# A nanobody against a bacterial Rieske domain-containing protein

The target is a bacterial Rieske domain-containing protein: MGSYVKVGSEGDVALGTVKCVRTGDRRIALFNERGTLVAYDDACTHVGGPLSEGLCEDGTITCLWHGAKFRIADGEPLTPPAGGKLRGYPVRVHAGVIEIEIDP

Our starting nanobody, numbered sequentially along its chain: QVQLVESGGGLVQAGASLRLSCAASGSISDSDIRLLGWYRQAPGKQRELVAAIITGSDTINYADSVKGRFTISRDRAKNMVYLQMNSLKPEDTAVYYCNFKIFVGDSFDNSWGQGTQVTVSS

Folding the sequences together gives this model.
């Protein structure tokens, strides 16, 4: 069981885009996928390339280092050289604030 | 730092063609460029992808709305990126932006041009 921490405000992430947010030393890629906020580690599962600096298009995110592609809705790898499913974080909007649940 | 300058925009009739050019200058190593592309933004709308070359996987992505009509290309020797726009529609009216995404070691440079206006009248 973790704690919800503030990472932004409602409206910060435009539809179909991604934004890097930080909590402590963690970098989190926060996506707005068709009106639903979805959060994953920013590090690509191949060798850690930044997903938030990748190509976000048609429900997918492509890491630009070597072209690993993931489905945004569930974090599933779609193309090599993805190293596995993205680690996700529960996201909620509470009183206009975007929060994610971080385990201790 | 990389500087990008777009050109080739203008006012044209539906069905016409335009060719956009993007000149890149500054300290650029070709091997550091990971994406070259074109985005567009119509008034009151979000900026959207039009076409991109992803160099890490050697692939080209097009927005569905432009597939079969637009072609992205590059001239590596001249540091130029082009967008050939055929069969233009009023819906293509937007400011078109050139974009390079560059990774040098741990550093990231997401460079954008100033934009060039394309207006397509019916």
């Amino acid at each position: 069981m973790g704690s919800y921490v503030k990472v932004g405000s409602e409206g910060d992430v435009a539809l179909g885009t991604v934004k890097c947010v930080r909590t402590g030393d963690r970098r989190i890629a926060l996506f707005n996928e068709r009106g639903t906020l979805v959060a994953y580690d920013d590090a690509c599962t191949h060798v850690g390339g930044p997903l938030s600096e990748g190509l976000c298009e048609d429900g997918t995110i492509t890491c630009l280092w070597h072209g690993a592609k993931f489905r945004i809705a569930d974090g599933e790898p779609l193309t090599p050289p993805a190293g596995g499913k993205l680690r996700g974080y529960p996201v909620r909007v509470h009183a206009g604030v975007i929060e994610i649940e971080i385990d201790p | 730092q990389v500087q990008l300058v777009e050109s080739g925009g203008g006012l044209v009739q539906a069905g016409a063609s335009l060719r956009l050019s993007c000149a890149a200058s500054g300290s650029i190593s070709d091997s550091d460029i990971r994406l070259l592309g074109w985005y567009r933004q119509a008034p009151g709308k979000q900026r959207e992808l039009v076409a991109a070359i992803i160099t890490g996987s050697d692939t080209i992505n097009y927005a569905d709305s432009v597939k079969g009509r637009f072609t992205i290309s590059r001239d590596r020797a001249k540091n130029m990126v082009y967008l050939q726009m055929n069969s233009l529609k009023p819906e293509d009216t937007a400011v078109y932006y050139c974009n390079f995404k560059i990774f040098v070691g741990d550093s990231f440079d997401n460079s954008w041009g100033q934009g060039t206006q394309v207006t397509v009248s019916s």

Every structure and every change in binding here is computed, not measured.

## CDR loops around the target's Leu64 and Trp65

In the first trial, the model says R34F probably impairs recognition severely, relative to our starting point and current working design. The binder's Arg34, in CDR1, packs against target Leu64 and hydrogen-bonds to the Trp65 backbone. A phenyl ring cannot make that bond, which may be part of why the variant has no reliable pose.

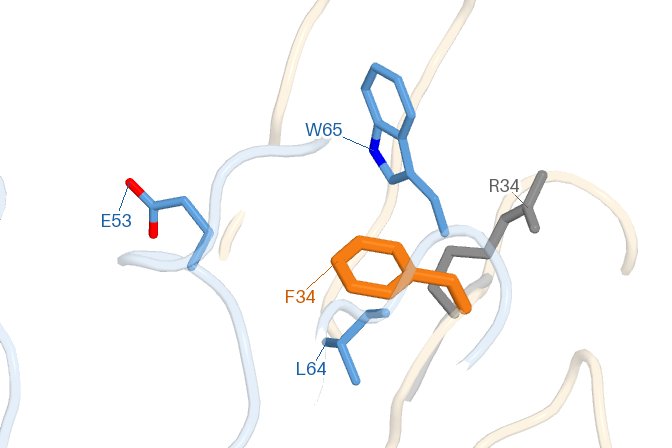
R34F laid onto the earlier pose near target Glu53, Leu64 and Trp65, with the old side chain gray, the new one orange and target residues blue. Only one of the repeated predictions is pictured each time, with dashes for its possible hydrogen bonds; the text counts only contacts that most of the models share.

For L35F/F103L, the predicted verdict is a poorer binder. Our Leu35 touches target Leu55 and Leu64, while Phe103 in CDR3 covers target Pro50, Glu53, Leu64 and Trp65. Both substitutions reshape hydrophobic contacts, but without a trustworthy pose we cannot separate their effects.

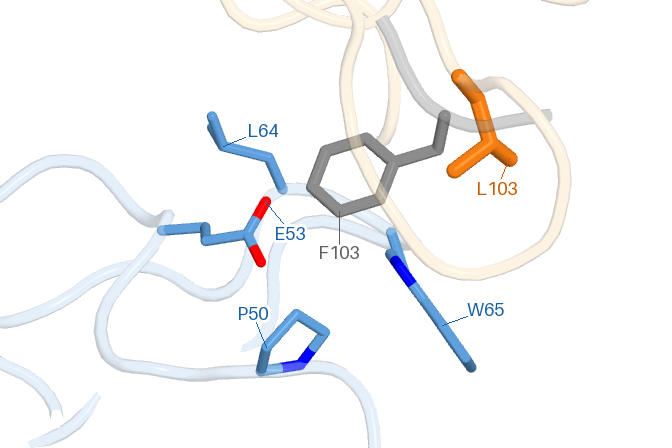
F103L beside target Pro50, Glu53, Leu64 and Trp65.

Next comes S57L, modelled to bind far more loosely. Ser57, in the binder's CDR2, only brushes target His66 and Gly67, yet with leucine the placement becomes uncertain. Perhaps this spot tolerates little bulk.

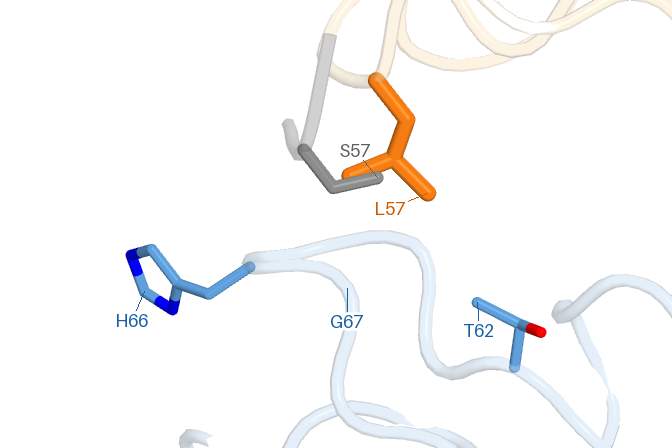
S57L beside target Thr62, His66 and Gly67.

G56N/F103L is expected to weaken binding sharply. Our Gly56 grazes target Leu64, Trp65 and His66. Asparagine adds a polar side chain there while position 103 again loses its ring, and no dependable pose shows which matters more.

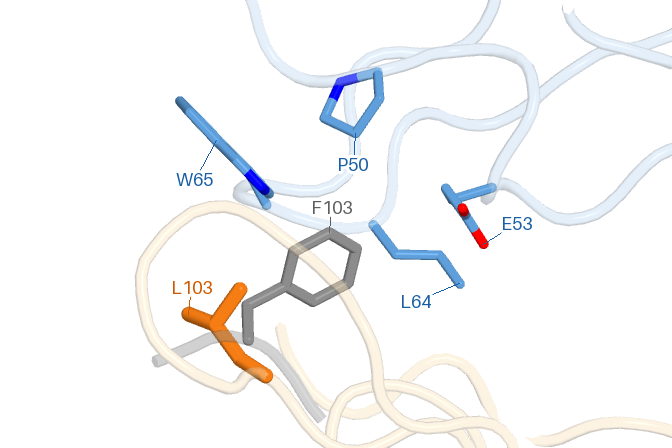
F103L with target Pro50, Glu53, Leu64 and Trp65.

Judged against the working design, G56E/F108V gives much lower predicted binding. It puts a charge near target Trp65 and shrinks the CDR3 side chain resting on target Glu53. Either could explain why the model cannot settle on a complex.

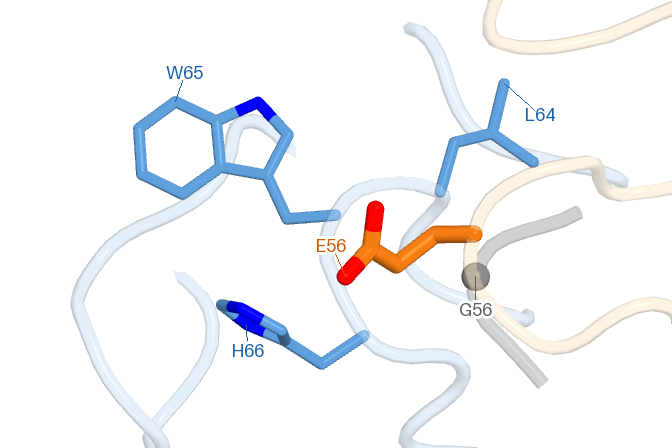
G56E beside target Leu64, Trp65 and His66.

## The surface around the target's Glu53 and Glu57

Carrying N61S/F108W, the binder forms a stronger predicted interaction. In CDR2, Asn61 lay against target Leu55, whereas Ser61 hydrogen-bonds to target Glu57. Phe108 reached only Glu53, but the broader tryptophan spreads across target Pro50, Glu53, Leu64 and Trp65.

The neighbors adjust too. Our Lys101 gains a salt bridge and a backbone hydrogen bond with Glu53, and our Phe103 retains only Trp65. We cannot divide the credit, and we carry both substitutions forward.

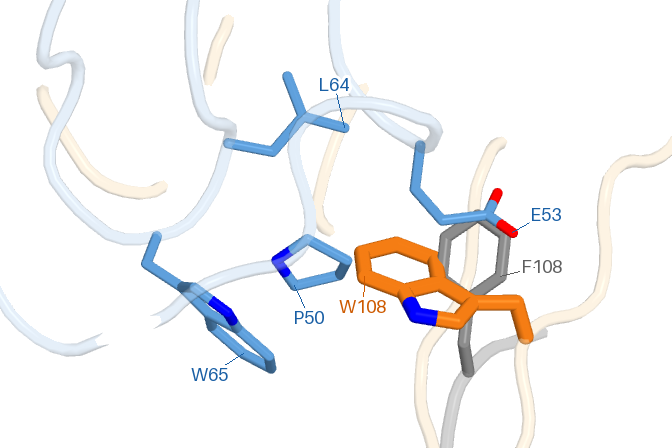
F108W beside target Pro50, Glu53, Leu64 and Trp65.

According to the model, F103E probably enhances recognition. Like phenylalanine, glutamate packs against target Trp65, but it also hydrogen-bonds to it. With our Trp108 covering the hydrophobic patch, a polar partner seems more useful here, even though Lys101 loses its salt bridge. Glu103 joins the working design.

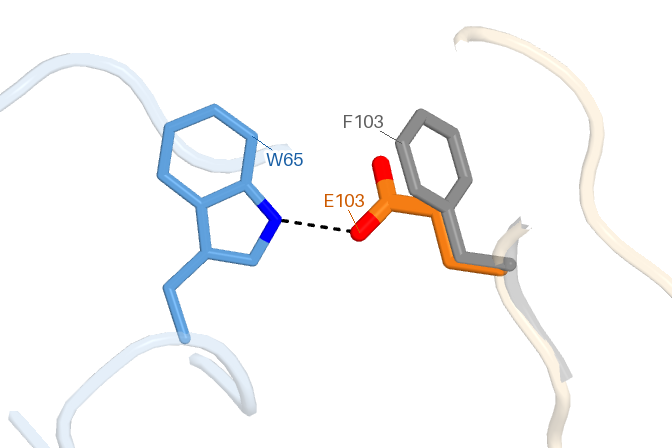
F103E beside target Trp65.

For S57T/K101Y/E103Q, the computed verdict is a badly impaired binder, with no credible pose. Our Lys101 had been hydrogen-bonding to the backbone of target Glu53 and Gly54 and packing on Leu64. Tyrosine may be unable to reproduce that arrangement, but Glu103 also loses its charge and position 57 gains a branch, so the cause stays open.

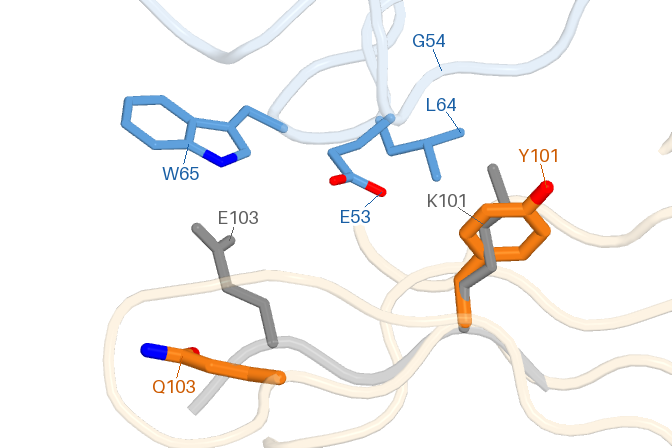
K101Y and E103Q laid onto the earlier pose near target Glu53, Gly54, Leu64 and Trp65.

## The target's His66 edge and Pro50 patch

Now take S57D, which is predicted to bind more loosely. Aspartate skims target His66 and Gly67 just as serine does, so the contacts do not explain the loss. One possibility is the cost of bringing in a charge with no partner.

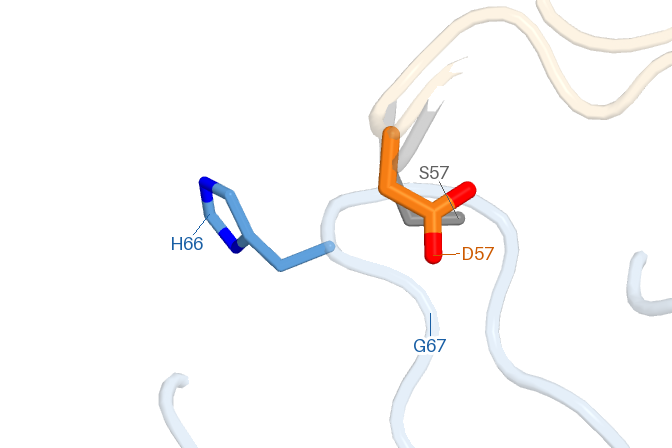
S57D beside target His66 and Gly67.

S57D/W108I is expected to weaken binding greatly. S57D alone costs less and keeps its pose, whereas this variant cannot be placed with confidence. That points to our Trp108: isoleucine probably cannot span target Pro50, Glu53 and Leu64 as the flat indole does.

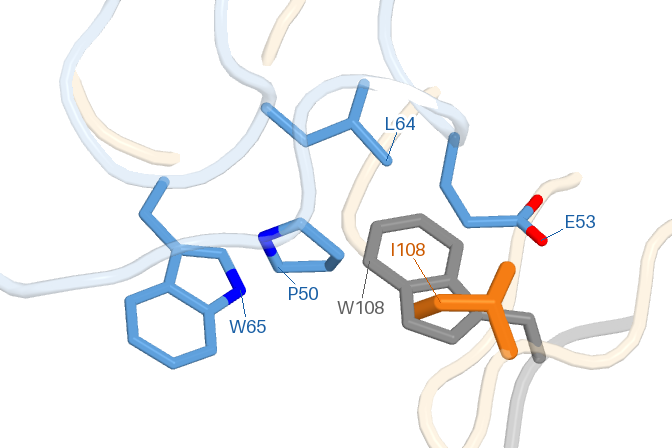
W108I beside target Pro50, Glu53, Leu64 and Trp65.

Compared with the working design, I54F/S57E/W108F shows greatly diminished binding in the model. Our Ile54 sits against target Leu55, Thr62 and Leu64, where a ring might crowd. But position 57 also turns acidic and the ring at 108 shrinks, and the uncertain pose singles out none of them.

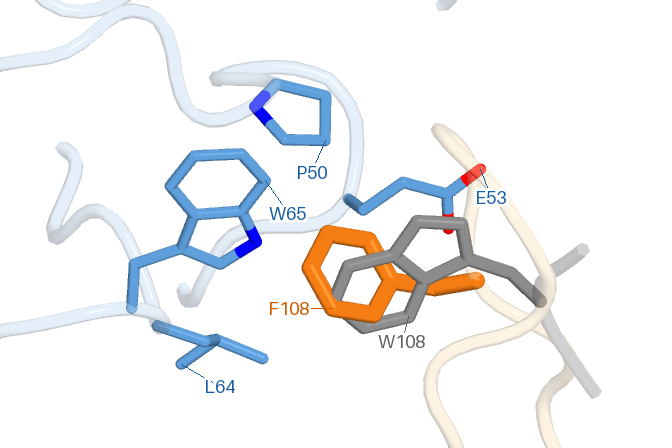
W108F laid onto the earlier pose near target Pro50, Glu53, Leu64 and Trp65.

With T55I/E103L/W108F, the predicted interaction is far weaker, and no convincing complex emerges. The binder's Thr55 has no lasting target contact. Leucine at 103 cannot hydrogen-bond to target Trp65, and phenylalanine at 108 offers less surface. Those are plausible costs, though neither is isolated here.

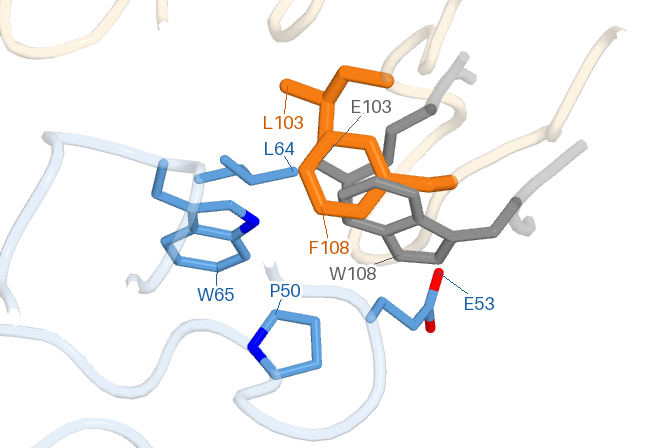
W108F and E103L beside target Pro50, Glu53, Leu64 and Trp65.

## CDR1 and CDR2 along the target's Leu64 to Gly67

The model suggests R34T/S57L severely impairs recognition and leaves the pose unresolved. In the working design, Arg34 packs on target Leu64 and Trp65, which short threonine may struggle to reach. S57L was already costly in the starting design, so we cannot blame threonine alone.

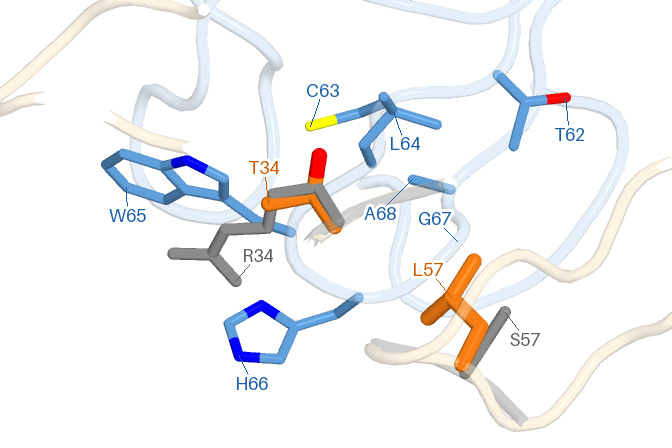
R34T and S57L laid onto the earlier pose near target residues Thr62 through Gly67.

For R34M, the predicted verdict is a weaker binder. Methionine preserves the packing on target Leu64 and Trp65, and our Lys101 even regains its salt bridge to Glu53. The contacts do not account for this outcome. Arginine's positive charge may help against this acidic target.

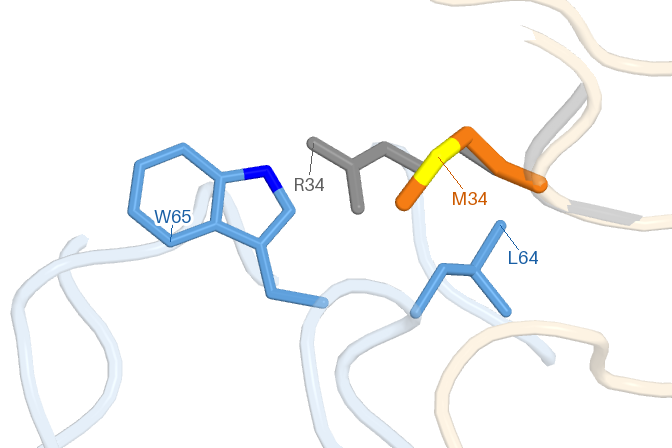
R34M beside target Leu64 and Trp65.

L35Y/G56K/S61T is modelled to bind far more loosely, without a reliable pose. Tyrosine adds bulk against target Leu55 and Leu64, lysine brings charge near Trp65, and threonine adds a methyl beside our hydrogen bond to Glu57. Any of these could be responsible.

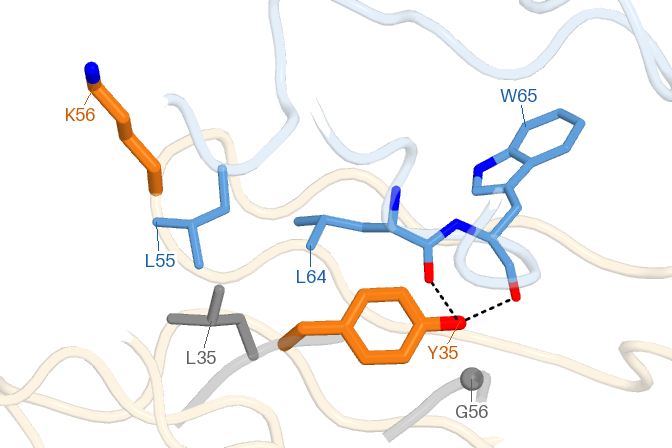
L35Y and G56K beside target Leu55, Leu64 and Trp65.

R34M/S57F is expected to weaken binding sharply. Met34 packs as before, and our Phe57 now presses on target Trp65, His66 and Gly67. Lys101 gains packing and a salt bridge with Glu53, while our framework Gln46 loses its hydrogen bond to the target's Leu15 backbone. Since R34M alone costs less, Phe57 appears to add a penalty despite touching more of the target.

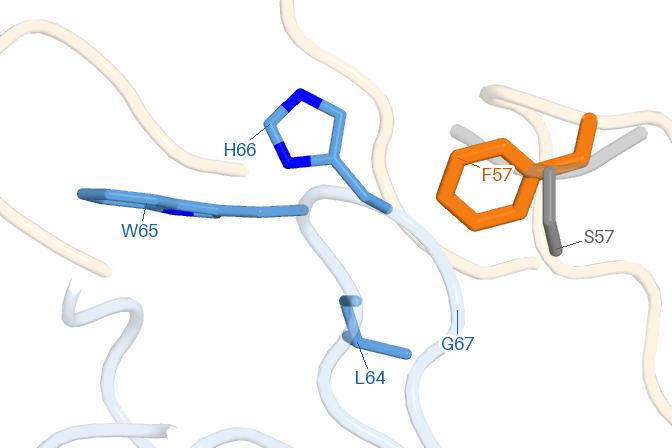
S57F beside target Leu64, Trp65, His66 and Gly67.

Judged against the working design, G56F/S57G/D109H improves predicted binding. Where our Gly56 only grazed the surface, phenylalanine packs on target Trp65 and His66. Gly57 gives up serine's faint contact, and position 109 in CDR3 has no steady contact before or after.

Elsewhere, our Ala52 gains packing on target Leu55, Arg34 leaves Trp65, and Gln46 loses its hydrogen bond to Leu15. Glycine may let the loop accommodate the neighboring ring, but no substitution is isolated. We keep all three.

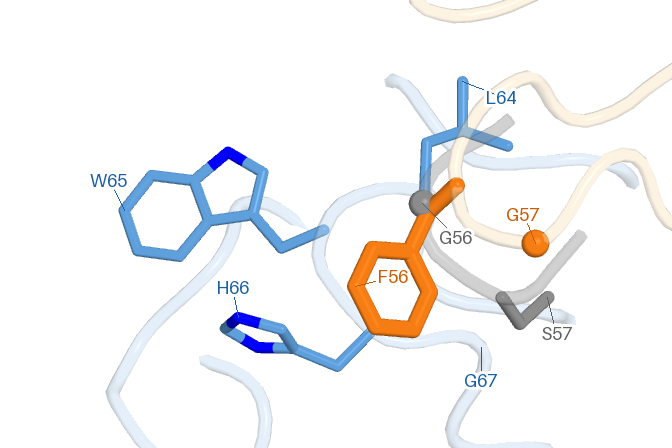
G56F and S57G beside target Leu64, Trp65, His66 and Gly67.

## The whole interface

The best design carries G56F/S57G/N61S/F103E/F108W/D109H. It is predicted to bind far better than the start, with a confidently modelled interface.

Its sequence is: QVQLVESGGGLVQAGASLRLSCAASGSISDSDIRLLGWYRQAPGKQRELVAAIITFGDTISYADSVKGRFTISRDRAKNMVYLQMNSLKPEDTAVYYCNFKIEVGDSWHNSWGQGTQVTVSS

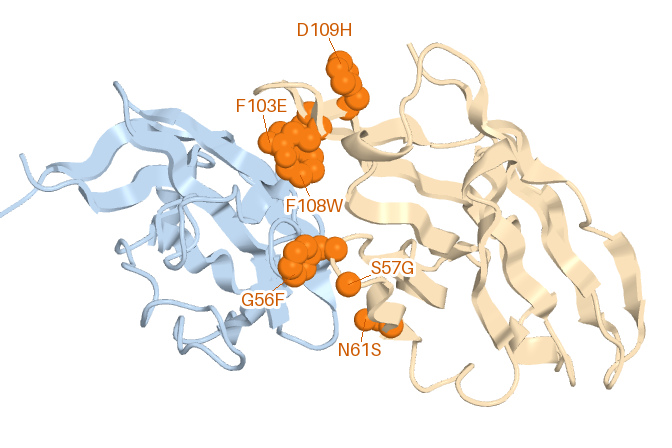
The final complex, with the target pale blue, the binder pale orange and side chains that differ from the start as orange spheres.

So what does this target want? The predictions favor hydrophobic cover over its Leu55 and Leu64, supplied by the binder's Leu35 and Ile54 with help from Leu49 and Ala52. They favor a broad aromatic at binder position 108, across target Pro50, Glu53 and Leu64. A ring at 56 against target Trp65 and His66 also appears welcome, at least with glycine at 57.

Around that core, the favored binder residues are polar: Glu103 bonding to target Trp65, Ser61 to Glu57, and Lys101 to the backbone of Glu53 and Gly54. At position 34, arginine is preferred to phenylalanine or methionine.

The predictions argue against bulky or acidic side chains at binder position 57 and against shrinking Trp108. Rings at 35, 54 or 101 also fare poorly, though only tested alongside other substitutions. And an extra contact is no guarantee: a design can gain a salt bridge and still lose predicted binding.